An exposed protein surface poses a chemical problem: its charged and polar groups are already well served by water, so a binder has to offer them something better. This site, on a DUF4440 domain-containing protein from Hypocreomycetidae, combined an open strand edge with arginines, aspartates and aromatic rings.

Target sequence: MSKPNNIYHRNRDDTIEATTLLWRALCDSNPKKSLKKYLGDDAILVQVDGTLVSKDTEPSLEEYLEDMEPWTAYRMQDADDADFVEIDMMSTSLTYRVTVWQQIGDAKDRMKPTEAICTDVWRQNAGGDWTCCVHHMAPA

Starting minibinder, 65 residues: MIKISDITGPSPPAKSFIKDILEQYDDAKDHVTKDENGSEFLDIASDDTNDIFEINLDLLKDDDD

Folding the sequences together gives this model.
């Protein structure tokens, strides 16, 4: 009794795709608008420098996203081999290495890379959509 | 397909380099996708890895006041 299409593999593929779409939203020209689809209101962001942002912090998550400078580019290393954990049938995590780039002030031709190891935690709602509740960037 | 080696090395990609790639490779437009909010992303392929590597092209534009 071996079937190839079980819930575990679907959740893994969906979580990798959701994580890719989260990174597109983090790199969008209007990150607050784009992240609304993928971040829960109670999401916690942990930045590479250790700064924690949530609905209860100062600035709050909503305030942080208003002023957020988008990343310009991202590179997920070996996304199909990312470390996936099924927490339960509707909750997952993905751990992976990423390089992100952002424009350096007035250095118009240069983008600064940052290397991180990220863990993202996802919940699936009743409609089958995945939303991120933790986006944790640790220095690589 | 635009290869990661065209972007290359340990250095960060320069805006002018990305613009040069888009002008030099006639098929570069086939590797651009648009998200739901209209931002355009260039998808950089790698033959050697399963990396996902995307660049927001809208952030590379030179804006006049």
């Amino acid at each position: 009794m071996s079937k190839p299409n079980n819930i575990y593999h679907r959740n893994r593929d969906d979580t990798i795709e959701a994580t890719t779409l989260l990174w597109r939203a983090l790199c969008d020209s209007n990150p607050k608008k784009s992240l609304k689809k993928y971040l829960g209101d109670d999401a916690i962001l942990v930045q590479v420098d250790g700064t924690l942002v949530s609905k209860d912090t100062e600035p709050s998550l909503e305030e942080y996203l208003e002023d957020m400078e988008p990343w310009t580019a991202y590179r997920m290393q070996d996304a199909d081999d990312a470390d996936f954990v099924e927490i339960d049938m509707m909750s997952t995590s993905l751990t992976y290495r990423v390089t992100v780039w952002q424009q350096i002030g007035d250095a118009k031709d240069r983008m600064k890379p940052t290397e991180a190891i990220c863990t993202d935690v996802w919940r699936q709602n009743a409609g089958g959509d995945w939303t991120c509740c933790v986006h944790h960037m640790a220095p690589a | 397909m635009i290869k990661i080696s065209d972007i290359t090395g340990p250095s960060p990609p320069a805006k002018s380099f990305i613009k040069d790639i888009l002008e030099q490779y006639d098929d570069a437009k086939d590797h651009v996708t648009k998200d739901e909010n209209g931002s355009e992303f260039l998808d950089i392929a790698s033959d050697d890895t399963n990396d996902i590597f995307e660049i927001n092209l809208d952030l590379l534009k030179d804006d006049d006041d």

The binder's third strand paired with the target's backbone from T72 to A79, while its other strands and a loop faced target R24, C27, D28 and K37. Each variant was made from, and compared with, the best design so far, called the template. All structures and binding outcomes here came from prediction, not measurement.

## Variant 1: E36D

As a variant of the template, E36D was predicted to bind about equally well. In the binder's loop, the shorter aspartate kept glutamate's packing and salt bridge with target K37, so either length seemed to serve. Binder S39 lost its hydrogen bond to the target's S29 backbone. The template stayed.

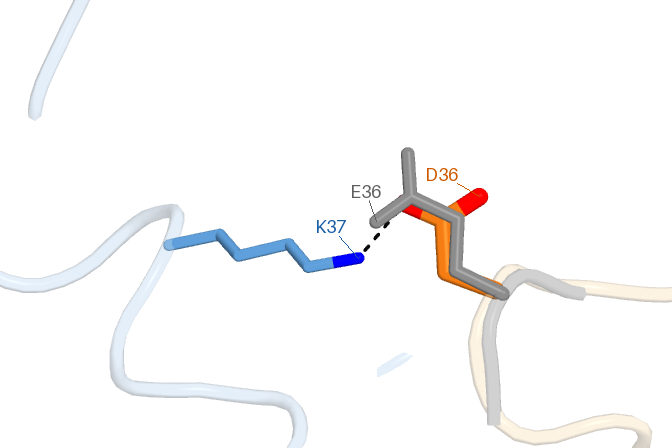
E36D beside target K37, with the old side chain gray, the new one orange and target residues blue. Each close-up shows one of several predicted models, with close polar atoms joined by dashes; the text follows the consensus of the predictions, so the two can differ.

## Variant 2: E36D/N50D/D51N

The change E36D/N50D/D51N loosened the binder's predicted hold. No reliable pose emerged, so new contacts could not be read. N50D brought a negative charge near target D78, and D51N removed the charge that had paired with target R75. Either could have hurt, and the set was dropped.

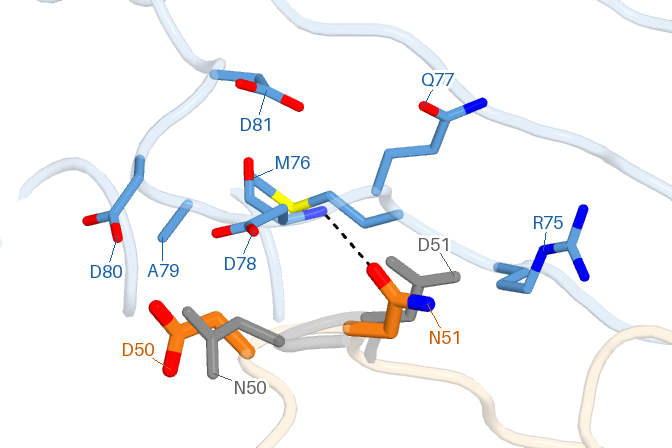
N50D and D51N along target R75 to D81.

## Variant 3: D51Q

For D51Q alone, weaker binding was computed. On the third strand, D51 had formed a salt bridge with target R75 and a hydrogen bond to the D78 backbone. The variant's pose was uncertain, but the result suggested that these outweighed any repulsion from D78's charge. D51 was retained.

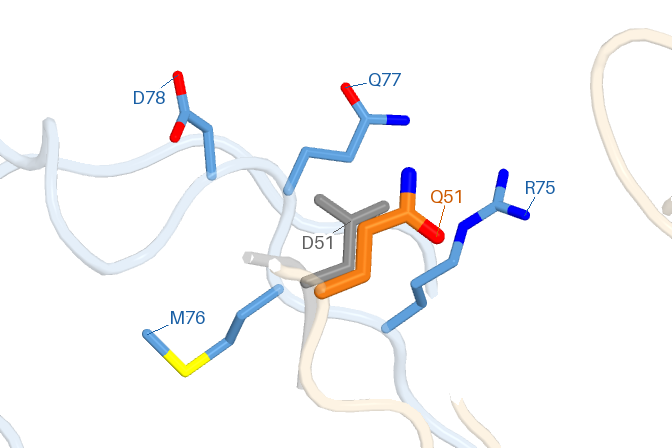
D51Q beside target R75, Q77 and D78.

## Variant 4: L59S

Between L59S and the template, the predicted advantage went to the template by a wide margin. L59, in the loop after the third strand, had rested against target S29, P70 and T72. The variant could not be placed confidently; small, polar serine probably left that patch uncovered.

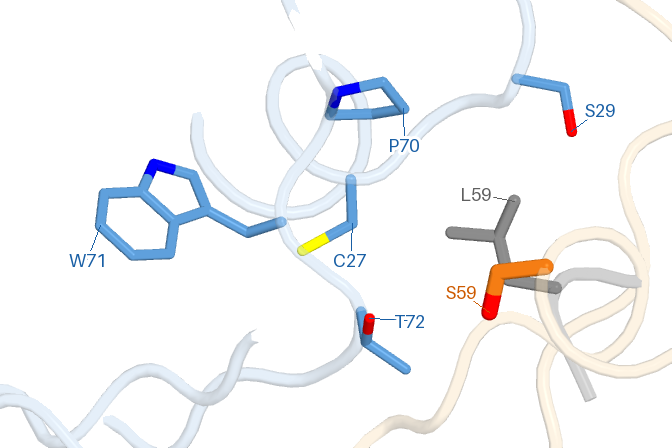
L59S near target S29, P70 and T72.

## Variant 5: N50S/D51N/E54F

Consider N50S/D51N/E54F, which hurt modelled binding and was set aside. Along the third strand, S50 kept the backbone bond to target A79 and gained a hydrogen bond to D80, while N51 lost the salt bridge to R75. F54 reached target C27 but gave up glutamate's salt bridge to R24 and side-chain hydrogen bond to Y74. Binder K15, N37 and S39 also lost contacts, so no single replacement could be blamed.

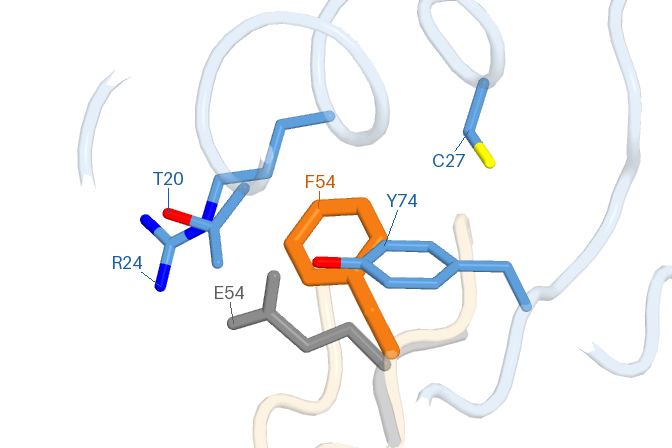
E54F among target T20, R24, C27 and Y74.

## Variant 6: T33Q

The T33Q variant was classed as neutral for predicted affinity. On the binder's first strand, threonine and glutamine both hydrogen-bonded to target R24, whose flexible side chain could presumably meet either. T33 stayed.

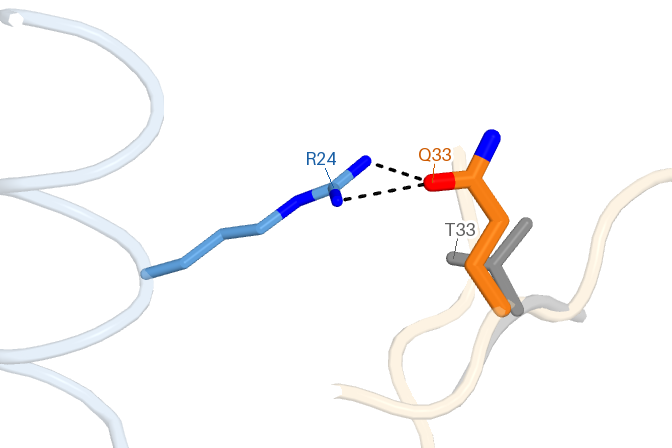
T33Q beside target R24.

## Variant 7: N56Y

N56Y made a far weaker predicted binder than the template. At the end of the third strand, N56 had paired with the backbone of target T72 while its side chain hydrogen-bonded to the backbone of C27. No dependable pose was found for tyrosine, whose ring was probably too bulky to stand in for that compact amide.

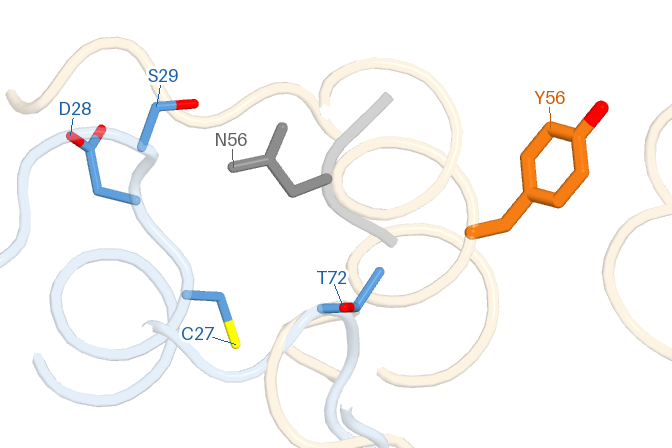
N56Y laid onto the earlier design's pose, near target C27, D28, S29 and T72.

## Variant 8: N50A/D51T/I52V

With N50A/D51T/I52V, the modelled hold was looser, and the set was discarded. The replacements removed an amide near target D78, the charge facing R75, and part of the side chain that had packed against T20, Y74 and A79. With the pose unresolved, their effects could not be separated.

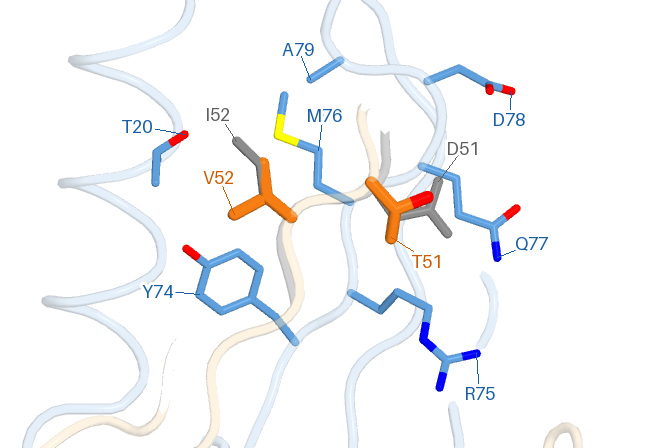
I52V and D51T near target T20 and Y74 to A79.

## Variant 9: S39Q

Tighter binding was computed for S39Q. On the second strand, serine had hydrogen-bonded to target D28 and the S29 backbone. Glutamine gave up the D28 bond but kept the other, added one to the S29 side chain, and packed against both residues. Its longer reach apparently suited this loop, and the variant became the template.

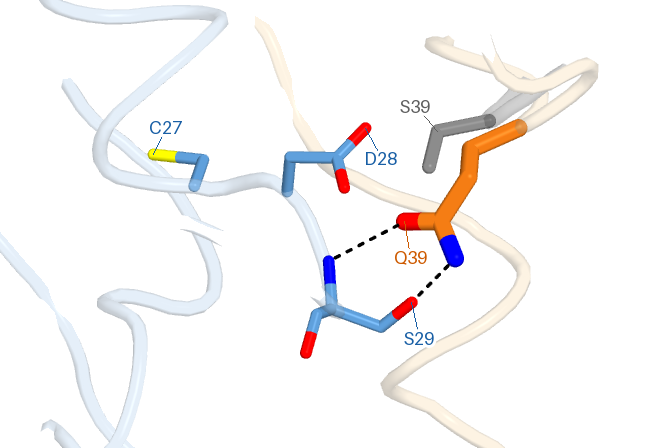
S39Q beside target C27, D28 and S29.

## Variant 10: E36V

Set against E36V, the template had the edge in predicted binding. The salt bridge from binder E36 to target K37 disappeared, and valine only grazed the lysine. Since aspartate had been tolerated, the negative charge seemed to be what mattered here.

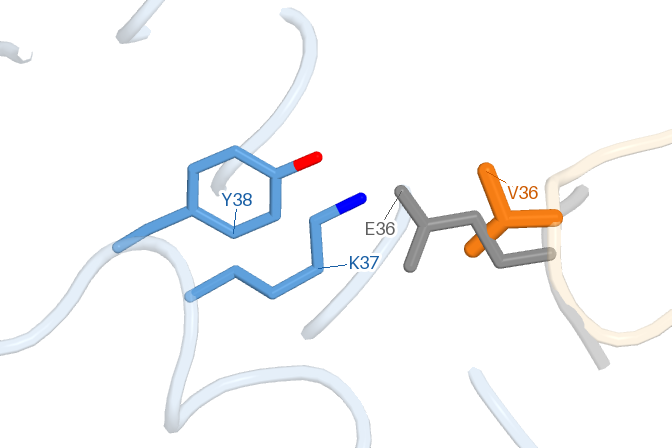
E36V near target K37 and Y38.

## Variant 11: F41M/D43K/D51M

Next came F41M/D43K/D51M, which badly hurt predicted binding and was rejected. On the second strand, F41 had lain against target R24 and C27, and D43 had formed a salt bridge with R24. Lysine would be expected to repel that arginine, and M51 could not pair with R75. No trustworthy pose emerged, and the cause remained unassigned.

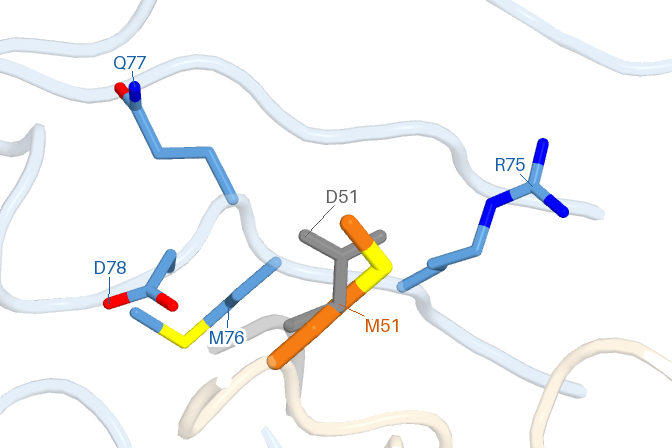
D51M beside target R75, Q77 and D78.

## Variant 12: F41N

F41N fell in the affinity-reducing class, with a large predicted loss. Its placement was uncertain, but small, polar asparagine probably could not cover target C27 and the hydrocarbon stretch of R24 as phenylalanine had. F41 remained.

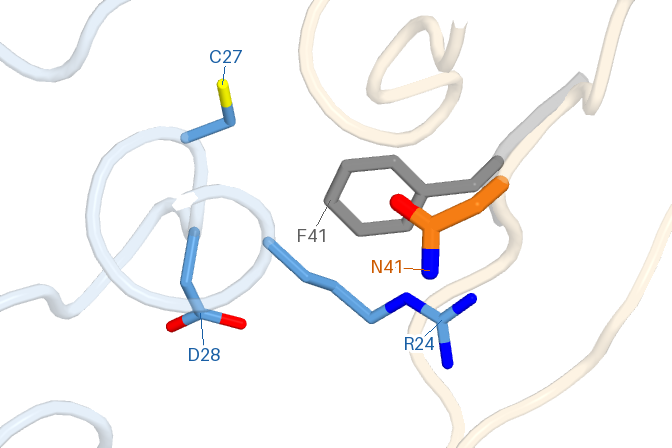
F41N near target R24, C27 and D28.

## Variant 13: N50Q

N50Q was modelled as a binder on a par with the template. Glutamine still touched target D78, but the contact with D80 and the backbone bond to A79 were gone. This end of the strand pairing appeared forgiving. N50 was kept.

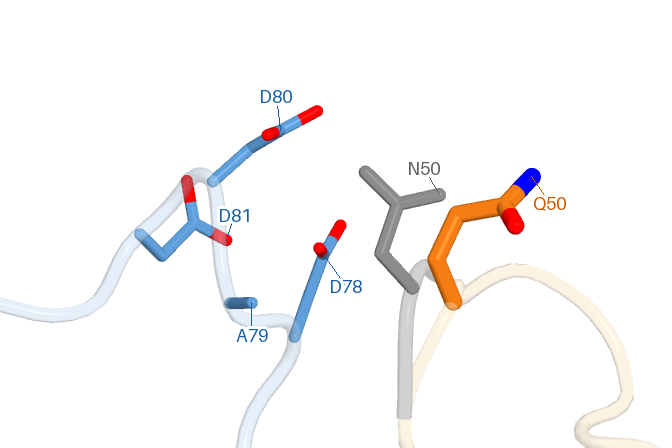
N50Q near target D78 to D81.

## Variant 14: F41M

F41M on its own left the predicted hold neither tighter nor looser, and the template stayed. Methionine packed on target R24 but not C27, and binder Q39 and N50 each lost some packing. A sizeable nonpolar side chain thus seemed sufficient, pointing to D43K, D51M or the combination as the trouble in variant 11.

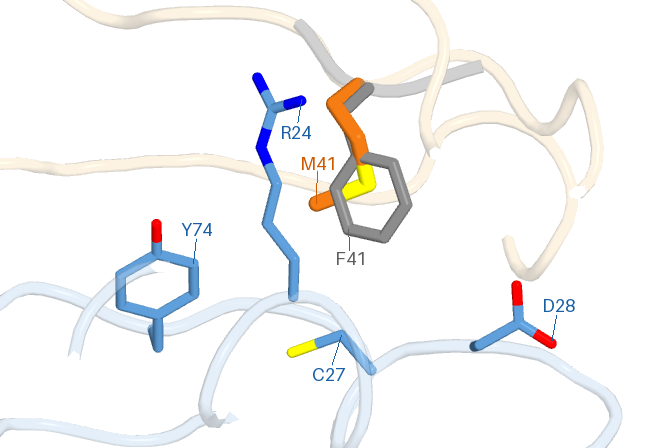
F41M among target R24, C27, D28 and Y74.

## Variant 15: P13I/D51Y/L60A

The computation for P13I/D51Y/L60A gave weaker binding. In the binder's loops, P13 had packed on target W101 and L60 on M111; their replacements merely brushed the surface. Y51 likewise made only glancing contact, losing the R75 salt bridge. Binder F17 and Y25 gained contacts, but Q39, E54 and L59 lost some, and the set was dropped.

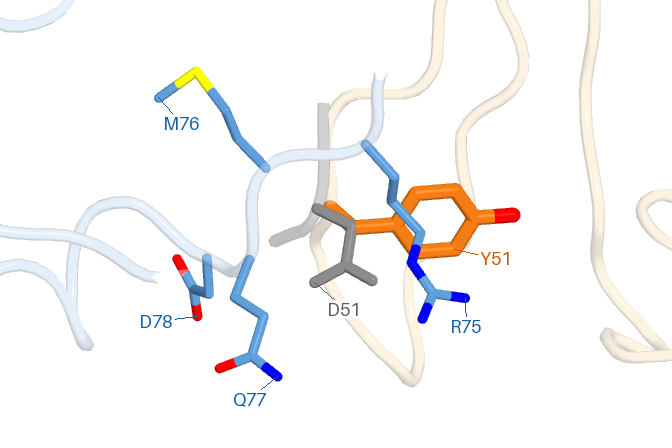
D51Y beside target R75 to D78.

## Variant 16: E36D/Q39E/E54V

E36D/Q39E/E54V had a large predicted advantage over the template and replaced it. D36 kept the salt bridge to target K37. E39 kept the hydrogen bonds to S29, although its charge now sat near D28. V54 lost the salt bridge to R24 and the side-chain bond to Y74, yet preserved packing on both and the backbone pairing. Elsewhere, the binder's N-terminus gained contacts with target R75, R97 and T99, while D51 packed less closely.

These contacts did not readily explain so large a gain. Valine favors strand geometry and may have steadied the pairing, but neither it nor Q39E was tested alone.

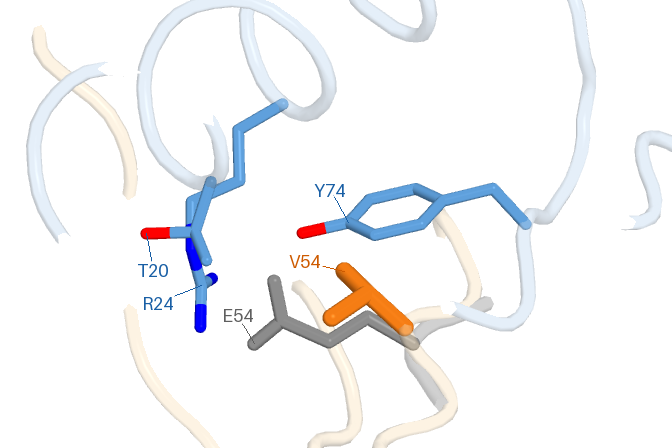
E54V among target T20, R24 and Y74.

## Variant 17: F53I

Consider F53I, which helped modelled binding and became the template. In the middle of the third strand, phenylalanine had packed on target R75 and W101; isoleucine touched only R75. Binder I21 now reached W101, and Q24 and Y25 hydrogen-bonded to R75, while the new N-terminal contacts vanished. The smaller, strand-favoring side chain may have made room for the binder's helix to settle against the target.

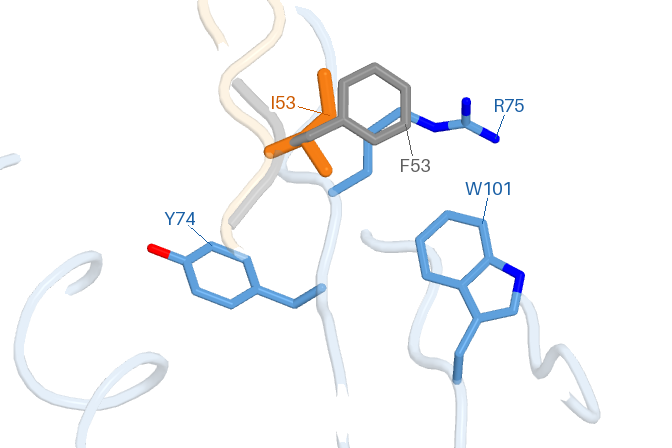
F53I near target Y74, R75 and W101.

## Variant 18: I55V

I55V was classed as leaving predicted affinity about unchanged. Both branched side chains packed on target A73 from the third strand, so isoleucine's extra carbon seemed dispensable. I55 was retained.

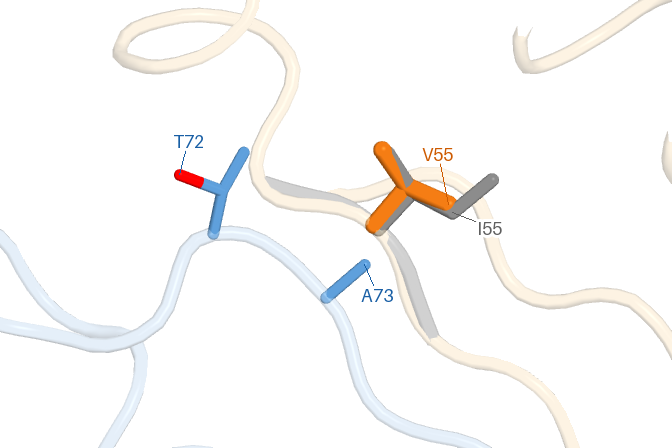
I55V beside target T72 and A73.

## The resulting design

The best design overall was variant 17, which differed from the start by E36D/S39E/F53I/E54V. It was predicted to bind far better than the start, with a confidently modelled interface.

Final sequence: MIKISDITGPSPPAKSFIKDILEQYDDAKDHVTKDDNGEEFLDIASDDTNDIIVINLDLLKDDDD

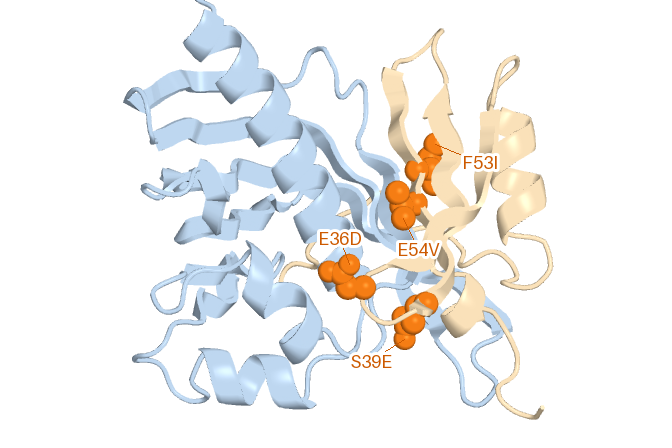
The final complex, with the target pale blue, the binder pale orange and side chains that differ from the start as orange spheres.

## What this target wants

The predictions favored a binder strand paired with target T72 to A79, carrying branched nonpolar side chains at binder positions 52 to 55. At its far end, they favored compact, polar N56 and nonpolar L59. Aspartate was preferred at binder 51, where every variant with a replacement fared worse, though only one isolated it and the final model lacked its R75 salt bridge.

Facing the target's helices, the predictions favored a large nonpolar residue at binder 41, an acid at 36 for target K37, and glutamine or glutamate at 39 to reach target S29. Binder D43 paired with target R24, and binder F17 and I21 covered target W101, though none was tested alone. Binder positions 33, 50 and 55 tolerated conservative replacements.

The changes to avoid, on these predictions, were small polar residues at binder 41 or 59, a bulky ring at 56, and loss of the acid at 36 or 51.